Design review of an antibody Fv against a bacterial DUF3343 domain-containing protein

The target was a bacterial DUF3343 domain-containing protein, or possibly one domain of it: MESNVLYLFKNTRAVILAQKSIIKLNLKCLIIPVPRTISSECGMCIETKKSNEELIDKTLDELGIYYHKK

The starting design was an antibody Fv, with heavy and light variable domains: VH: QVHLVQSGSELKKPGASVKVSCKASGYTSKIFILKWVRQAPGQGLEWMGWIIPEYRISAYAQGFTGRFVFSLDTSVDTAFLEISSLKTEDTGIYYCATRIEVPDPDDPGGYKQSSVWGRGTLVTVSS VL: QSVLTQPPSASGTPGQSVNISCSGSSSNIGEMYVYWYQQLPGTAPKLLIYRNNERASGVPDRFSGSKSDTSASLAISGLRSEDEADYYCATYDMDQGTSLFGGGTKLTVL

All structures and binding effects described here came from computational prediction, and none from a laboratory test. Numbering is sequential along each chain. Antibody residues are labeled heavy or light, and unlabeled residues belong to the target.

The starting Fv lay across two target helices and the adjoining loops. Heavy F32, Y55 and I57 covered L55, K58, T59 and L25. Heavy K35 and R99 formed salt bridges with E62, and light R51 formed one with D61. Light Y33 ran along the loop from G64 to Y66, while light M32, Y92 and M94 gathered around L17 and light D95 paired with R13. Each round mutated the best design so far, the incumbent, and was judged against it.

Round 1. When heavy I52A, light S27V and light D95L were modeled, the complex was destabilized. No reliable pose emerged, so the new contacts were unknown. Heavy I52 in CDR-H2 and light S27 in CDR-L1 had only grazed the target, whereas light D95 in CDR-L3 had held a salt bridge to R13. Removing that charge was a plausible but unisolated cause. The starting design remained the incumbent.

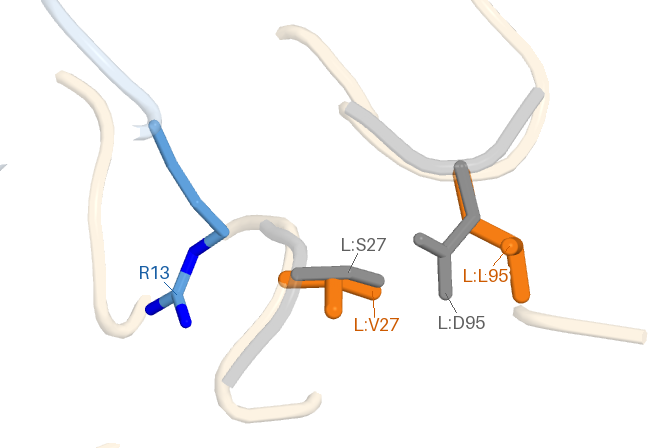
Light D95L and S27V near target R13, with old side chains in gray, new ones in orange and target residues in blue. Throughout, dashed lines are the polar contacts of just the one model drawn; the discussion ignores those that don't recur across predictions.

Round 2. For light Y35K, in CDR-L1, predicted binding increased. The tyrosine had rested on G64 and hydrogen-bonded to the backbone of D61, while the lysine only brushed E62. The contacts alone did not explain the gain, though a positive charge may have suited the acidic D61 and E62. This design became the incumbent.

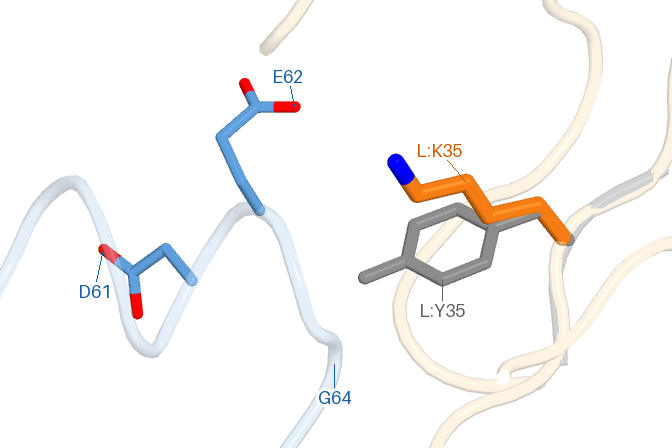
Light Y35K with target D61, E62 and G64.

Round 3. Light G30N, Y92F and D95R together were a predicted loss for binding. Light N30 kept the backbone hydrogen bond to K10, and light F92, in CDR-L3, still lay against L17 and L63. Light R95 gave up the salt bridge to R13 and found no stable partner, although light E31 picked up R13. Reversing a charge beside a target arginine was the likeliest problem. The incumbent stayed.

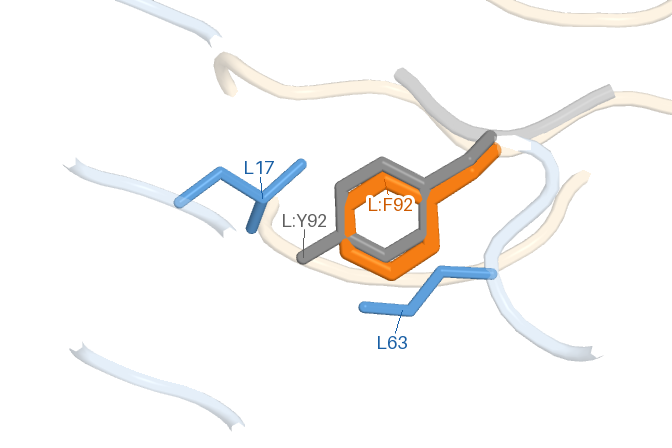
Light Y92F with target L17 and L63.

Round 4. When heavy Y55R, light Y33N and light Y92F were modeled, the complex was destabilized. Heavy R55, in CDR-H2, only skimmed the leucine its ring had covered, L55. Light N33, in CDR-L1, kept the backbone bond to G64 but no longer reached I65 or Y66, and the hydrogen bonds from light N52 and K67 to Y66 disappeared. Light F92 kept its contacts. The thinner hold on the loop may have outweighed new bonds from light K35 to E62. None of the mutations was kept.

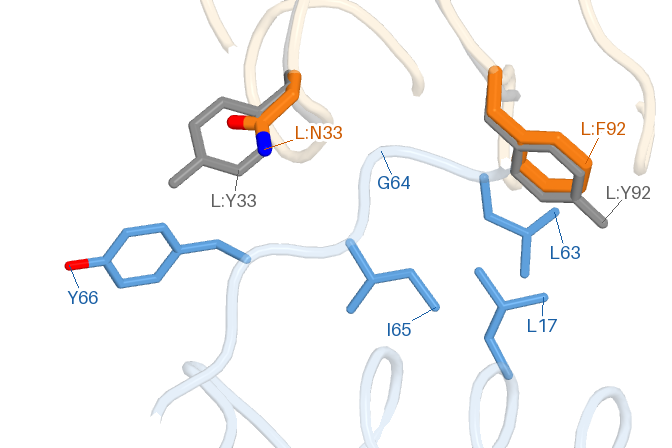
Light Y33N and Y92F with target L17, L63, G64, I65 and Y66.

Round 5. With heavy T28I, light M32L and light M94E, predicted binding decreased. Heavy position 28 had no lasting contact either way, and light L32 added G64 to the methionine's contacts with L17 and I65. Light E94, in CDR-L3, formed a salt bridge with R13, but light D95 lost its own, so the new acid seemingly replaced an interaction instead of adding one. The incumbent held.

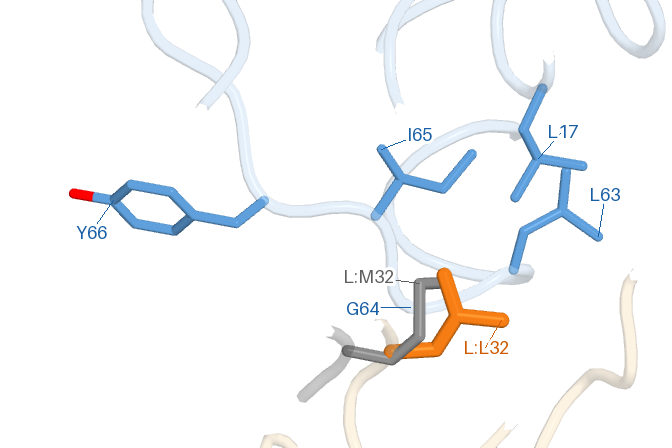
Light M32L with target L17, L63, G64, I65 and Y66.

Round 6. Heavy I33Y, light M32L and light Y33R were a predicted gain for binding. Heavy Y33, in CDR-H1, sat on E62 as the isoleucine had, and light L32 shifted from L17 toward G64 while keeping I65. Light R33 preserved the backbone bond to G64 and contact with Y66, and added a hydrogen bond to the I65 backbone. Heavy R99 and Q113 also engaged D61. Arginine's length and hydrogen-bond donors plausibly suited the exposed loop backbone, but the credit could not be divided. All three entered the incumbent.

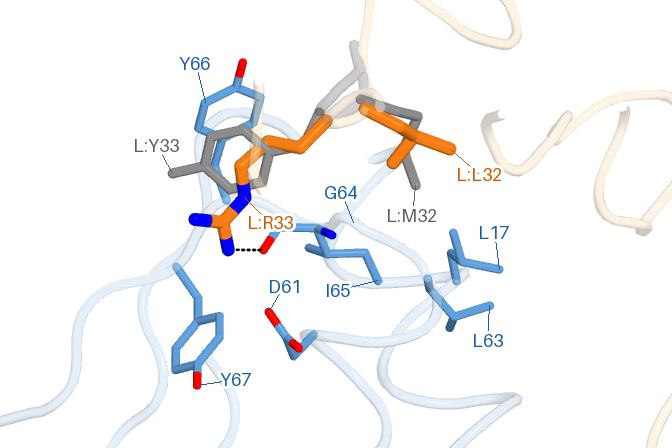
Light Y33R and M32L with target L17, D61 and the stretch from L63 to Y67.

Round 7. When heavy Y55V and light E31F, R33N and M94D were modeled, the complex was strongly destabilized. Heavy V55 scarcely reached L55. Light F31, in CDR-L1, traded a hydrogen bond to N11 for packing against R13, A14 and L17. Light N33 held G64 but let go of I65 and Y66, and light D94 took R13 while light D95 lost it. The last two changes echoed rounds 4 and 5 and may have contributed. The set was discarded.

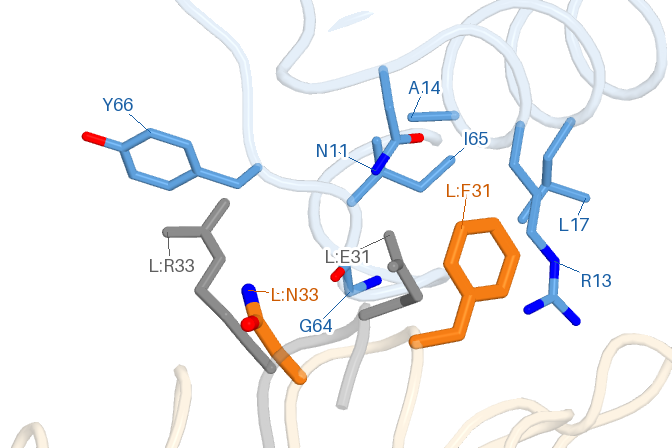
Light R33N and E31F with target N11, R13, A14, L17, G64, I65 and Y66.

Round 8. For heavy F32Y, in CDR-H1, predicted binding was essentially unchanged. The ring stayed on K58 but moved from L55 to E54, gaining a hydrogen bond there. Heavy Y33 reached T59, and heavy E101 paired with K58. These polar gains may simply have offset the lost hydrophobic contact. The incumbent kept its phenylalanine.

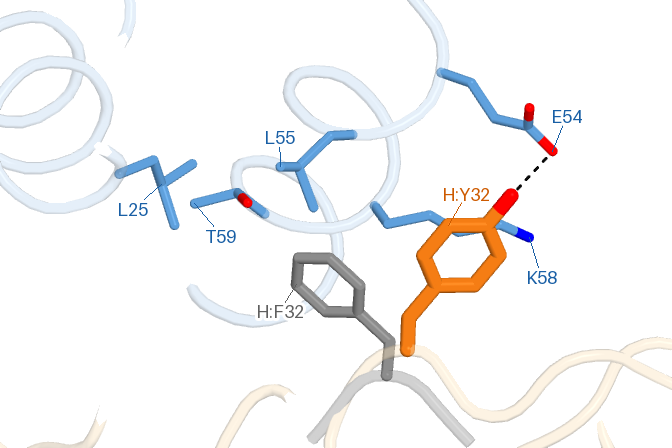
Heavy F32Y with target L25, E54, L55, K58 and T59.

Round 9. Light E31L, R33F, K35N and R51H were a large predicted loss for binding. The model gave no trustworthy pose. The original side chains had bonded to N11, the backbones of I65 and E62, and, from light R51 in CDR-L2, the carboxylate of D61. Stripping three positive charges from near the acidic patch was a reasonable suspect, though no single mutation could be blamed. The incumbent stayed.

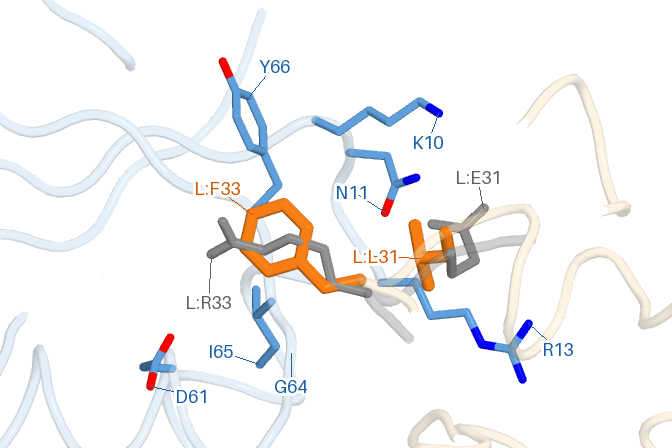
Light R33F and E31L with target K10, N11, R13, D61, G64, I65 and Y66.

Round 10. When heavy K35H, Y55F and Q113R and light Y92I were modeled, the complex was strongly destabilized. Heavy H35, in CDR-H1, reduced a salt bridge with E62 to a hydrogen bond. Heavy R113, in CDR-H3, paired with D61 while heavy R99 lost that partner, and heavy F55 touched L25 as well as L55. Light I92 retained L63 but lost L17. The weaker hold on E62 and L17 could both have mattered. Nothing was carried forward.

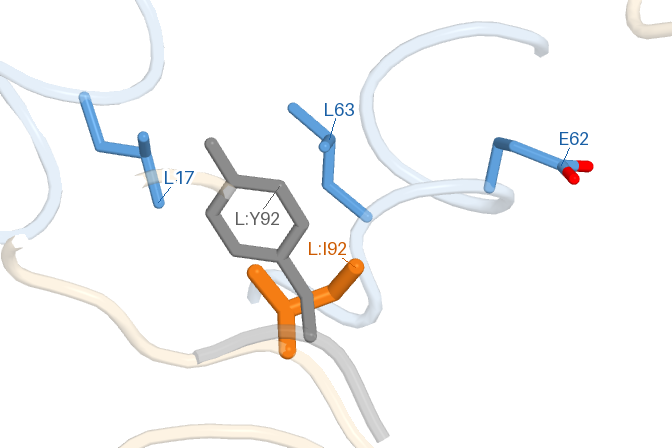
Light Y92I with target L17, E62 and L63.

Round 11. With heavy R56G, in CDR-H2, predicted binding stayed about the same. Neither residue made a persistent contact with the target, which probably explained the indifference. The incumbent was retained.

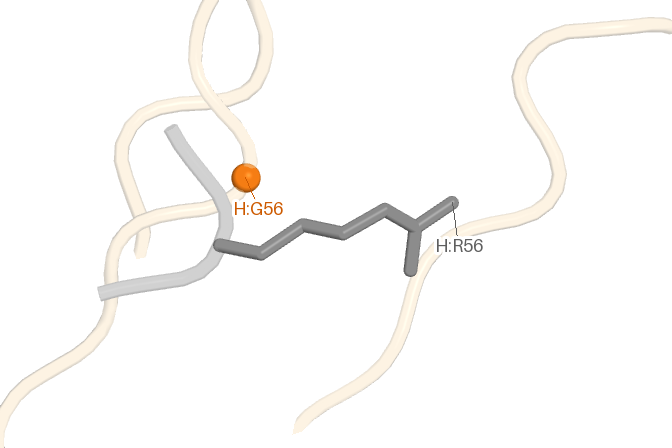
Heavy R56G, with no target residue close enough to be drawn.

Round 12. Heavy Y33L and Y55F with light Y92F and M94R were a large predicted loss for binding. The first three kept their contacts with E62, L55, L17 and L63. Light R94, however, gave up methionine's packing on R13 and L17 and placed a positive charge beside R13. Repulsion was the most natural reading, consistent with round 3. The incumbent held.

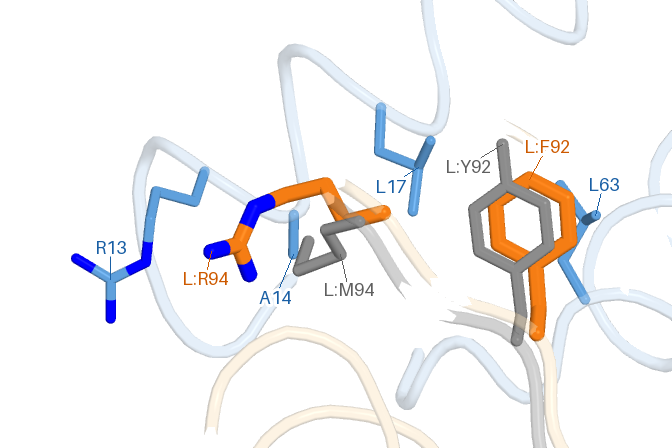
Light Y92F and M94R with target R13, A14, L17 and L63.

Round 13. When heavy Y33H, heavy Y55T, light E31L and light M94D were modeled, the complex was stabilized. Heavy H33 touched T59 as well as E62. Heavy T55 largely withdrew from L55, which heavy I52 now covered, and heavy E101 paired with K58. Light L31 exchanged the bond to N11 for packing on R13 and A14. Light D94 kept contact with L17 and bridged both R13 and K20. Unlike in rounds 5 and 7, light D95 also held R13, which may explain why an acid at light position 94 fared better in this combination. All four joined the incumbent.

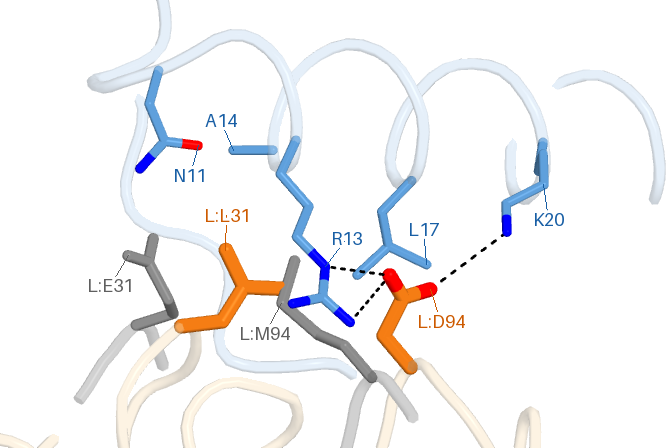
Light E31L and M94D with target N11, R13, A14, L17 and K20.

Round 14. For heavy R99H, in CDR-H3, predicted binding barely changed. Salt bridges to D61 and E62 gave way to a glancing contact with E62, and heavy H33 gained a hydrogen bond to T59. Other basic residues around the two acids may have made this arginine dispensable. The incumbent nevertheless kept it.

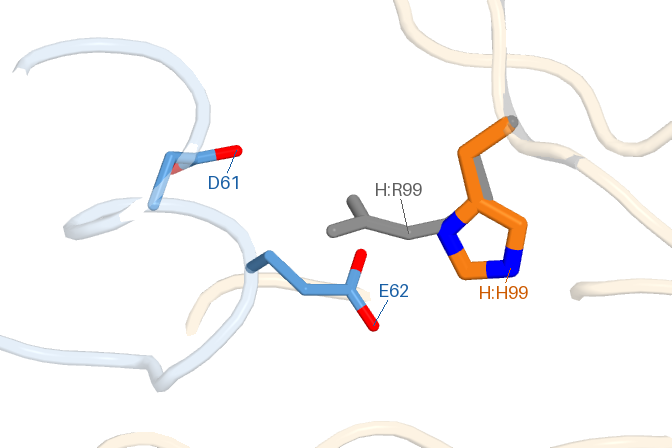
Heavy R99H with target D61 and E62.

Round 15. Heavy I57V and light S26D, R51F and Y92N were a large predicted loss for binding. Heavy V57, in CDR-H2, still touched L25, and light D26, in CDR-L1, made a backbone hydrogen bond to R13. Light F51 merely lay against D61 where arginine had formed a salt bridge, and heavy R99 and Q113 lost their bonds to it too. Light N92 kept L63 but lost L17. Abandoning D61 and uncovering L17 were both likely costs. The set was dropped.

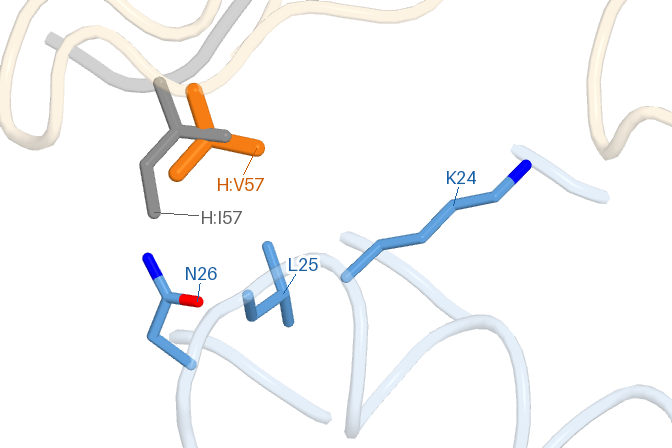
Heavy I57V with target K24, L25 and N26.

The best design was the incumbent from round 13: VH: QVHLVQSGSELKKPGASVKVSCKASGYTSKIFHLKWVRQAPGQGLEWMGWIIPETRISAYAQGFTGRFVFSLDTSVDTAFLEISSLKTEDTGIYYCATRIEVPDPDDPGGYKQSSVWGRGTLVTVSS VL: QSVLTQPPSASGTPGQSVNISCSGSSSNIGLLRVKWYQQLPGTAPKLLIYRNNERASGVPDRFSGSKSDTSASLAISGLRSEDEADYYCATYDDDQGTSLFGGGTKLTVL

It differed from the start by heavy I33H and Y55T and light E31L, M32L, Y33R, Y35K and M94D. Its predicted binding was far better than the starting design's, and its interface was modeled with confidence.

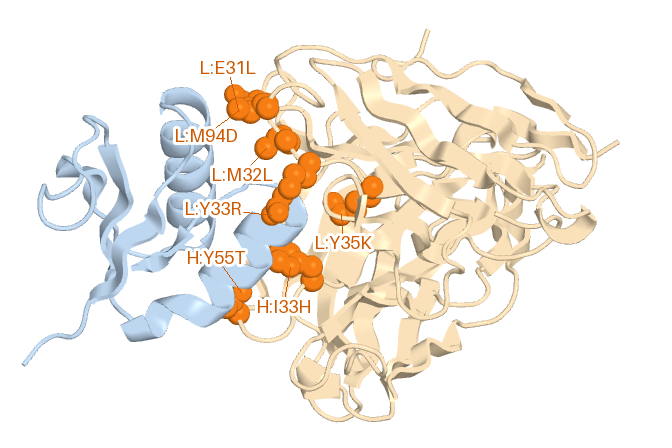
The whole final complex, with the target in pale blue, the Fv in pale orange and side chains that differ from the start as orange spheres.

The predictions favored a binder that matched two oppositely charged patches. Acidic D61 and E62 suited basic side chains at heavy 35 and light 33, 35 and 51, although only light Y35K was shown to help by itself and heavy R99 was replaceable. Basic R13 and K20 suited aspartates at light 94 and 95, apparently provided both stayed engaged. Between the patches, the predictions favored light Y92 across L17 and L63, leucines at light 31 and 32, and the long light R33 along the loop from G64 to Y66. Heavy F32, I52 and I57 covered the flank formed by K58, L55 and L25, where heavy 55 did not have to be aromatic. The changes to avoid, inferred from combined mutations, were arginine beside R13, loss of the charge at heavy 35 or light 51 or 95, asparagine at light 33, and a side chain at light 92 too small to reach L17.